Engineer: The target is a ferredoxin from Clostridium, possibly a single domain of it: MKSSIKVINLNNKKVISNIRSALANKNGIIACEIKATQGTIDVIYDEHYIKEEEILDTIENLGYSTI

The starting binder is a nanobody of 122 residues: QVQLQESGGGSVQPGGSLTLSCAASGYIFEIIEMGWFRQAPGKENEGVAAISIGIGETTYADSVKGRFTISRDNAKDTVYLRMNSLKPEDTAIYYCASDEYDPSSDIYFFYWGQGTQVTVSS

Predicted starting complex, target first:
Amino acid sequence: MKSSIKVINLNNKKVISNIRSALANKNGIIACEIKATQGTIDVIYDEHYIKEEEILDTIENLGYSTI
Amino acid sequence: QVQLQESGGGSVQPGGSLTLSCAASGYIFEIIEMGWFRQAPGKENEGVAAISIGIGETTYADSVKGRFTISRDNAKDTVYLRMNSLKPEDTAIYYCASDEYDPSSDIYFFYWGQGTQVTVSS
Repeated sequence: MKSSIKVINLNNKKVISNIRSALANKNGIIACEIKATQGTIDVIYDEHYIKEEEILDTIENLGYSTI
Repeated sequence: QVQLQESGGGSVQPGGSLTLSCAASGYIFEIIEMGWFRQAPGKENEGVAAISIGIGETTYADSVKGRFTISRDNAKDTVYLRMNSLKPEDTAIYYCASDEYDPSSDIYFFYWGQGTQVTVSS
């Protein structure tokens, strides 16, 4: 599965690093592309282990807004 | 497509040593960091060690400091995790990870490997 998620203020290196670390802690994440200038995150994941809702929750629990 | 190939996992007695390796291939842009995560049974993934490309700055989880050493082969995009003084609580699947960056598009690429099992038991 692939999801594209818009994140407010993504062009900050600390925000990118925190999101990368939080997604690395989740089972089922295969790859992640963080497009800092566009403010989007493309995530490739195994839907048998993780759903898009949990990915969104992971980002939001760090204190970042998703659209 | 970046591919990460882990090797060196296995079973060892407490106090023993293992060296894991991870080779990266298929990258288009520069790799900026490589490292290791682990997942013990019934636990969340834990970052273990990382090494930045360039000056070779290393970071370690507190639980492995002084026992584990991350290093890389400068001629190849291969990193090693030397694990000494292994304990039963080090038992986990160890995943390699790599970070790529394209400065022209300002895109970060993060990839995770399939993992290699490390078992420490008497």

How does it sit on the target?

Analyst: Every structure and outcome here is a computed prediction, not a measurement. Numbering runs sequentially along each chain, without an antibody scheme.

The binder's CDR3 loop lies along a target strand, much like an added strand in a sheet. Binder D106, Y108, F110 and framework W112 make backbone hydrogen bonds with target A36, I34, C32 and I30, respectively. The three aromatic side chains also reach a target helix carrying I16, R20 and A24. Binder E33 and D99 form salt bridges with target R20, while binder F37 and N45 meet the helix around A24. The target has its own E33, on the paired strand.

Engineer: The first round is Y108->L, replacing a binder tyrosine that rests against target I16. Is it a gain or a loss for predicted binding?

Analyst: Seemingly a large loss. The variant has no reliable placement on the target. Leucine keeps the backbone groups that pair with target I34, so the side chain probably matters too. The starting design remains the template, the best so far, on which each new substitution is made.

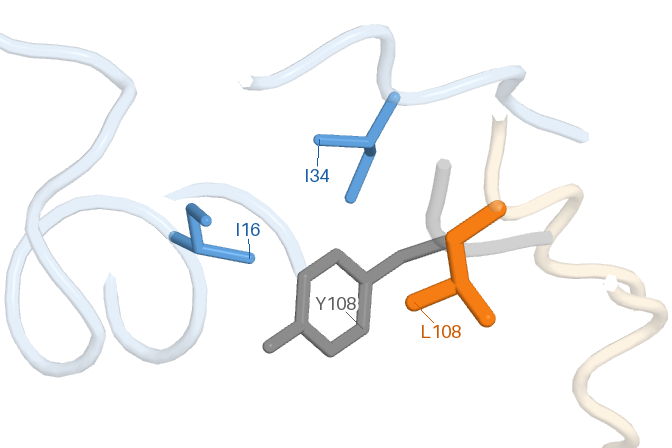
Y108->L beside target I16 and I34, with the old side chain gray, the new one orange and target residues blue. Each close-up shows one of several predicted models, with close polar atoms joined by dashes; the text counts only contacts that most of the models share.

Engineer: In F29->Y + Y111->A, binder F29 in CDR1 has no steady contact, and Y111 lies against target A31. Say whether the pair raises predicted binding.

Analyst: It does, by a lot, and this becomes the template. Y29 uses its added hydroxyl to hydrogen-bond with target E33, while A111 only grazes target I30 and A31. Binder D99, I107 and F109 gain packing against target R20, E33 and A31, respectively, although F37 leaves target A24 and D106 loses a hydrogen bond to target T37. The new bond may anchor CDR1 while the smaller alanine lets CDR3 settle, but neither substitution can be credited alone.

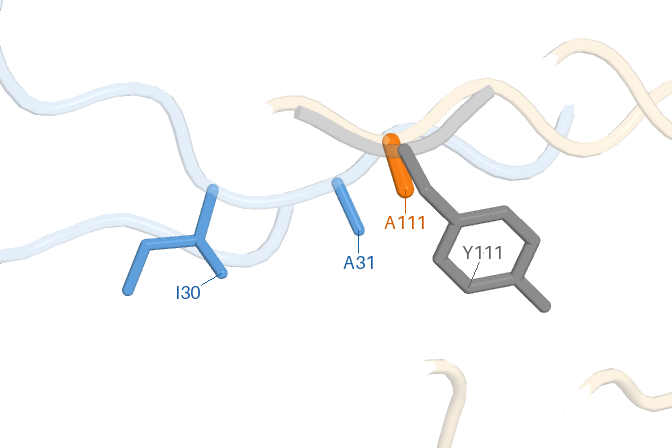
Y111->A beside target I30 and A31.

Engineer: Binder I107 lies over target E33 and K35, and F109 over target A31 and E33. Is I107->T + F109->R harmful or helpful to the modelled complex?

Analyst: Harmful, so the template stays. T107 keeps the same neighbours and R109 forms a salt bridge with target E33, but position 109 no longer packs against target A31, nor D99 against target R20. An exposed charge pair may not repay the lost nonpolar contact.

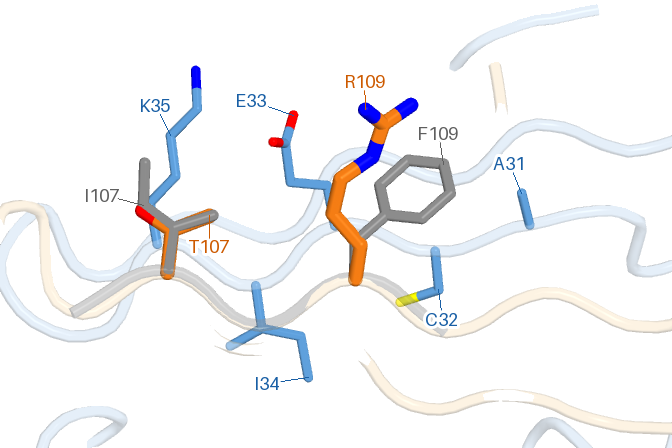
I107->T + F109->R along target A31 to K35.

Engineer: Binder D106 pairs its backbone with target A36. Compared with the template, does D106->T improve predicted binding?

Analyst: Yes, it improves, and T106 is carried forward. Threonine keeps the backbone bond and also nestles against target A36. Binder Y29 gains packing with target E33 and N45 a hydrogen bond to target N25, while D99 loses its packing with target R20. Threonine favors extended backbones and carries a methyl group, which plausibly suits this spot beside an alanine.

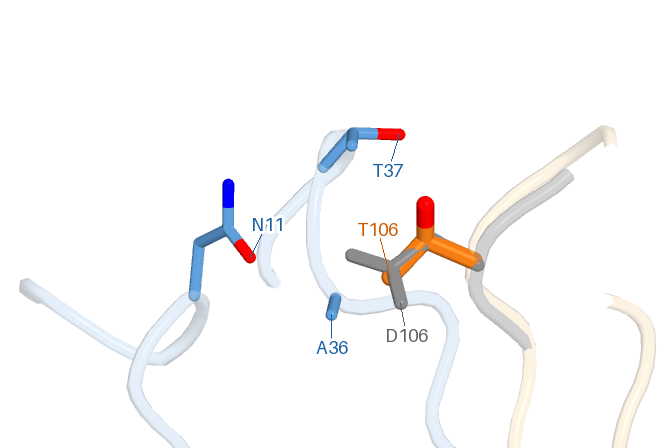
D106->T near target N11, A36 and T37.

Engineer: F109->Y + A111->Y alters the binder ring over target A31 and E33, and the alanine that skims target I30 and A31. Is that a predicted gain or loss?

Analyst: Seemingly a large loss, with no dependable bound arrangement. Restoring bulk at 111 may crowd the strand pairing, or the hydroxyl at 109 may be unwelcome. This round cannot separate the two.

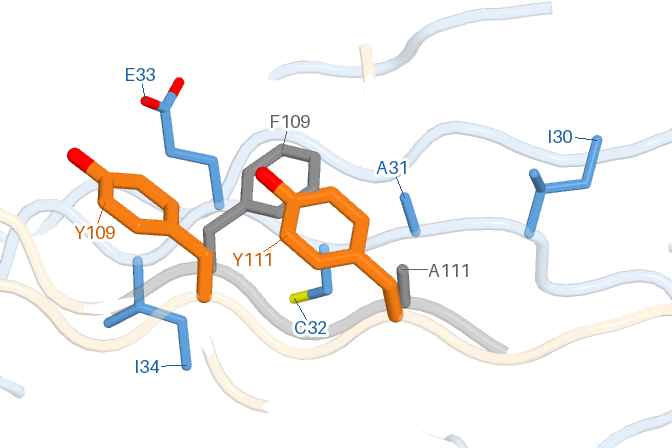
F109->Y + A111->Y laid onto the template's pose, along target I30 to I34.

Engineer: Binder Y29 bonds to and leans on target E33, and I107 touches target E33 and K35. Say whether Y29->R + I107->W raises computed binding.

Analyst: It doesn't; it lowers it sharply. The binder's position becomes uncertain, so no new contacts can be trusted. Arginine could in principle pair with a glutamate, but it may not replace the ring's fit, and tryptophan may be too bulky at 107.

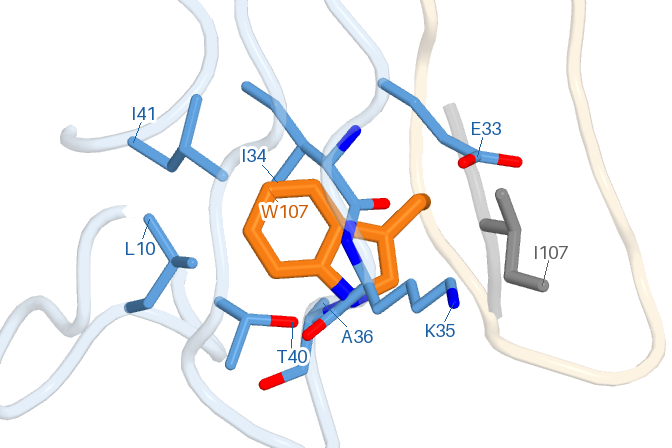
I107->W laid onto the template's pose, near target E33, I34, K35 and A36.

Engineer: Binder Y108 touches target I16, and F110 sits among target I16, R20 and I34. Is Y108->E + F110->L harmful or helpful?

Analyst: Very harmful in the prediction, which offers no settled complex. Two rings disappear from a largely nonpolar patch and a charge arrives beside it. Either change could be responsible.

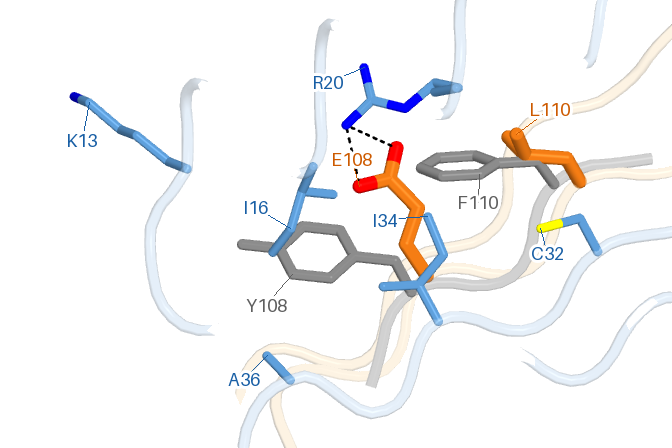
Y108->E + F110->L near target I16, R20, C32 and I34.

Engineer: Binder I53 in CDR2 makes no lasting target contact, and A97 only brushes target R20. Does I53->T + A97->W improve on the template?

Analyst: Yes, predicted binding improves, and both substitutions join the template. T53 still has no steady partner, W97 is still only at the fringe of target R20, and binder N45 loses a hydrogen bond and packing with target N25. The contacts don't explain the gain. Better support for the binder's own loops is one possibility.

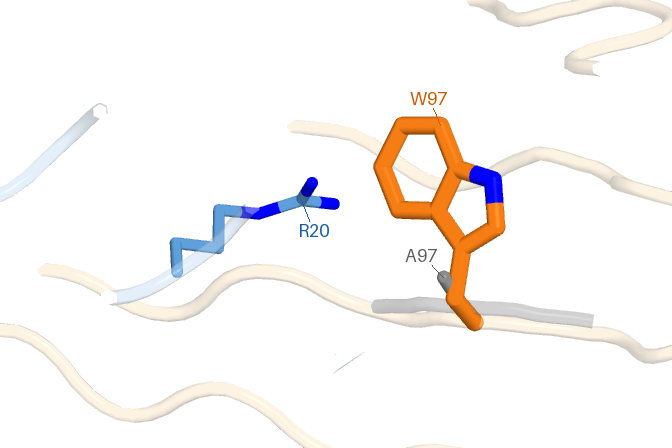
A97->W beside target R20.

Engineer: F110->Q changes only the binder ring lodged among target I16, R20 and I34. Is it a gain or a loss, in your view?

Analyst: Seemingly a large loss of predicted binding, and no convincing docked position emerges. As a single substitution, it shows that this side chain matters. A polar amide is probably a poor partner for two isoleucines.

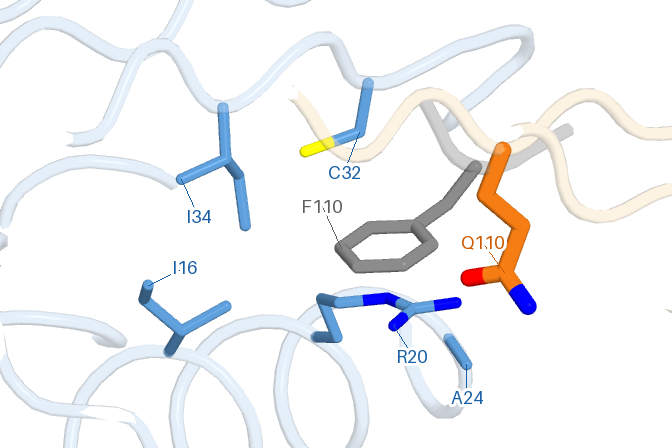
F110->Q among target I16, R20, A24, C32 and I34.

Engineer: F110->H puts a different ring in the place of that phenylalanine, between the target's helix and strand. Say whether it raises expected binding.

Analyst: It doesn't; it lowers it greatly, leaving the binding geometry unresolved. Histidine is smaller and more polar than phenylalanine, which suggests that being flat and aromatic is not enough here.

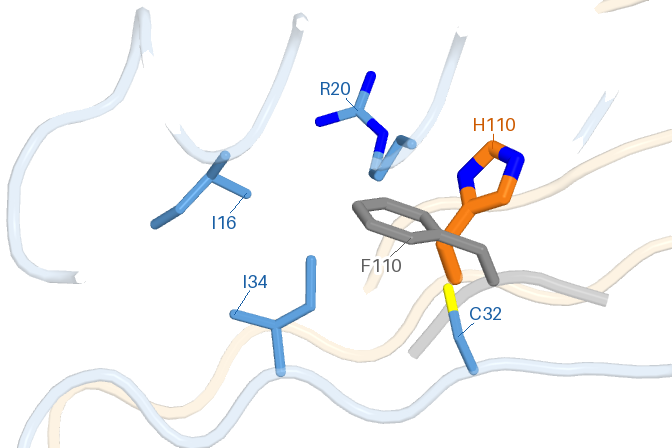
F110->H among target I16, R20, C32 and I34.

Engineer: Y29->K + I107->Q replaces two binder residues that contact target E33, with I107 also reaching target K35. Is it harmful or helpful to the modelled complex?

Analyst: Strongly harmful. The binder cannot be placed with any certainty, so there is no evidence that lysine finds the glutamate. Two flexible polar chains may lack the shaped packing that tyrosine and isoleucine supply.

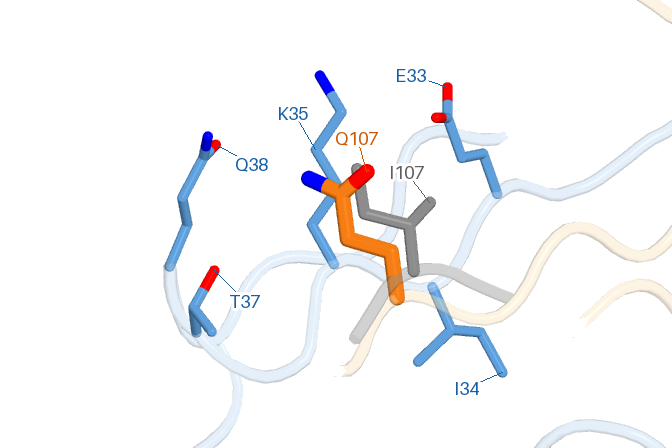
I107->Q near target E33, K35, T37 and Q38.

Engineer: Y108->F + F109->Y removes a hydroxyl from the binder ring on target I16 and adds one to the ring on target A31 and E33. Does predicted binding improve over the template?

Analyst: No, it declines steeply, and no trustworthy interface remains. Both variants containing F109->Y fare badly, which casts suspicion on that hydroxyl. Each carries a second substitution, though, and the hydroxyl of Y108 may matter as well.

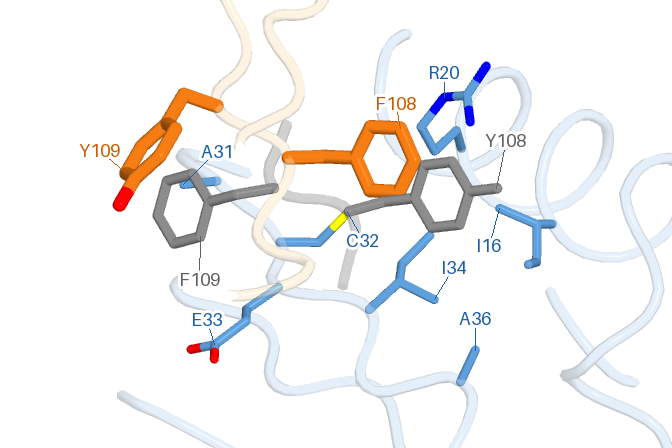
Y108->F + F109->Y near target I16, R20, A31 and E33.

Engineer: With binder Y29 on target E33, and Y108 against target I16 and paired with target I34, is Y29->R + Y108->I a gain or a loss?

Analyst: Seemingly a large loss, with a poorly defined predicted complex. Isoleucine generally suits strands, but like leucine it may fail to cover the surface that Y108 does. Removing the tyrosine at 29 could add to the cost.

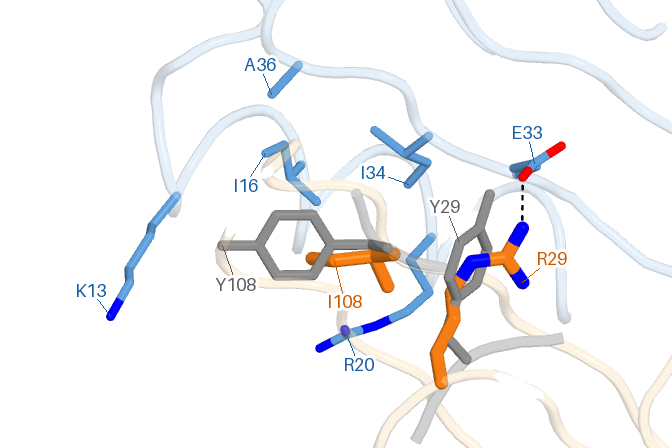
Y29->R + Y108->I near target K13, I16, E33 and I34.

Engineer: Binder D99 forms a salt bridge with target R20, close to where Y108 meets target I16. Say whether D99->Y + Y108->L raises predicted binding.

Analyst: It doesn't; it lowers it by a wide margin, with no clear binding mode. Tyrosine cannot make the salt bridge, but Y108->L alone is already very damaging in the starting design, so this says little about position 99.

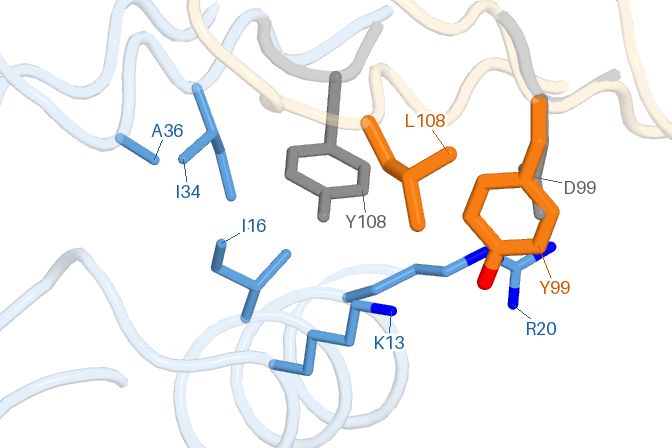
D99->Y + Y108->L laid onto the template's pose, near target I16, R20 and I34.

Engineer: D99->E + F110->W enlarges both the binder acid paired with target R20 and the ring against target I16, R20 and I34. Is it harmful or helpful?

Analyst: Very harmful to computed binding. Yet E99 keeps the salt bridge, and W110 keeps the same packing partners and the backbone bond to target C32. Only the packing of binder Y29 against target E33 is lost, so the contacts hardly explain so large a drop. The bigger side chains may reach the same partners with more strain.

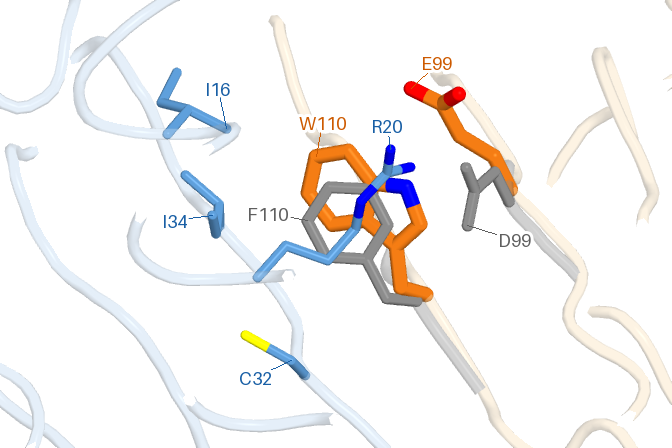
D99->E + F110->W among target I16, R20, C32 and I34.

Engineer: Y29->W + I107->L changes the binder's hydrogen-bond donor to target E33 and the isoleucine across target E33 and K35. Does it improve on the template?

Analyst: No, expected binding declines heavily, and the binder has no assured position. Tryptophan holds its donor in a different place, and leucine branches farther from the backbone than isoleucine. Exact shape may therefore count at one or both sites.

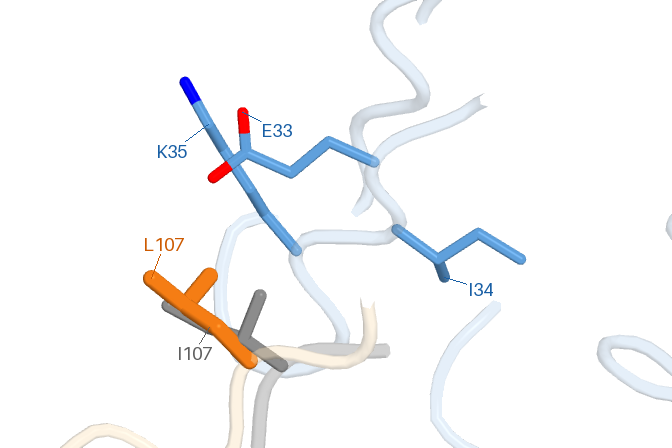
I107->L beside target E33, I34 and K35.

Engineer: Binder Y29 hydrogen-bonds with target E33, while W97 scarcely reaches target R20. Is Y29->F + W97->F a predicted gain or loss?

Analyst: Seemingly a large loss, without a credible bound structure. Phenylalanine lacks the hydroxyl that bonds to the glutamate, so the result fits a real role for that bond. The smaller ring at 97 could also contribute.

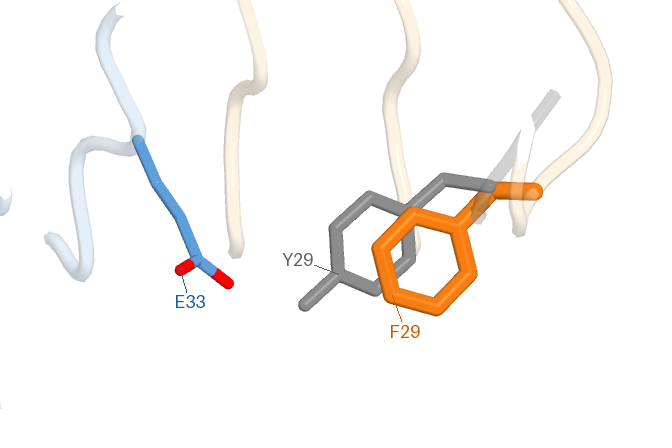
Y29->F beside target E33.

Engineer: F110->E puts an acid where the binder's ring touches target I16, R20 and I34. Say whether it raises modelled binding.

Analyst: It doesn't; it lowers it severely, and the placement is unreliable. Although target R20 offers an opposite charge, the site appears to behave as a nonpolar pocket, where stripping water from a carboxylate would be costly.

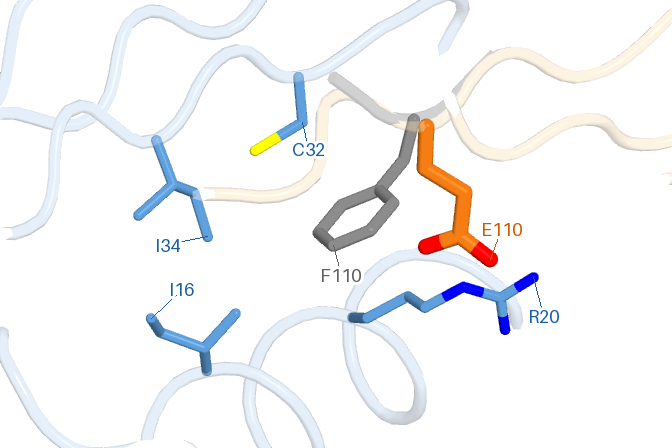
F110->E laid onto the template's pose, among target I16, R20, C32 and I34.

Engineer: Y29->N + I107->V shortens the binder side chain on target E33 and the one spanning target E33 and K35. Does predicted binding improve over the template?

Analyst: No, it falls a long way, and no firm interface appears. Asparagine can donate a hydrogen bond but may not reach as far as needed, and valine offers less surface than isoleucine. The template is unchanged.

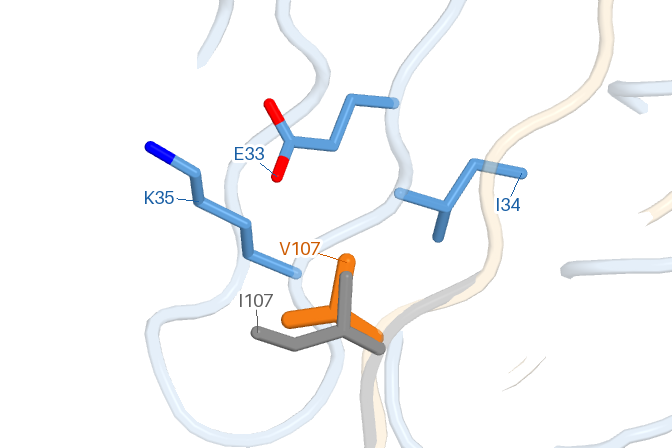
I107->V beside target E33, I34 and K35.

Engineer: Which design comes out best overall?

Analyst: The one carrying F29->Y + I53->T + A97->W + D106->T + Y111->A. Its predicted binding is far better than the starting design's, and its interface is modelled with confidence. Its sequence is: QVQLQESGGGSVQPGGSLTLSCAASGYIYEIIEMGWFRQAPGKENEGVAAISTGIGETTYADSVKGRFTISRDNAKDTVYLRMNSLKPEDTAIYYCWSDEYDPSSTIYFFAWGQGTQVTVSS

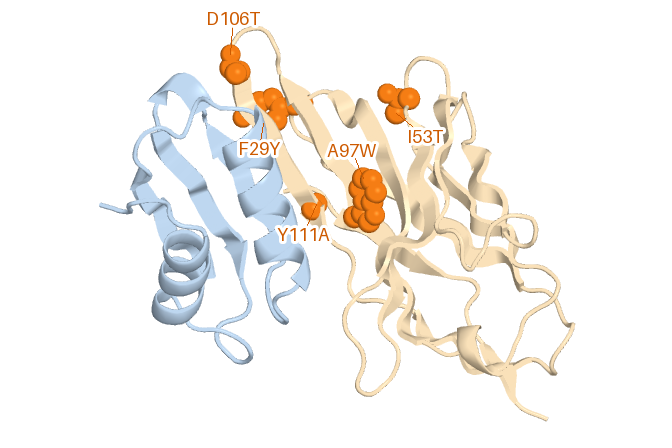
The whole final complex, with the target pale blue, the binder pale orange and the side chains that differ from the start as orange spheres.

Engineer: What does this target want from a binder?

Analyst: The predictions favor an extended stretch that pairs with the target's backbone, through binder positions 106, 108, 110 and 112. They prefer threonine to aspartate at 106, beside target A36, and tyrosine at 108, against target I16. The clearest preference is phenylalanine at 110, among target I16, R20 and I34. Binder W112 covers target A24 and I29 to C32, though no substitution tests it.

Around target E33, they favor tyrosine at binder 29 for a hydrogen bond, with nonpolar I107 and F109 alongside and a small residue at 111. Binder D99 supplies the acid for target R20, and T53 with W97 helps for reasons the contacts leave open. These preferences come from paired substitutions, so each is less certain individually.

The predictions disfavor polar or charged residues at 110, and leucine in place of the ring at 108. Every variant that adds a positive charge near target E33 also fares worse, so preserving the close packing looks safer than trading it for a possible salt bridge.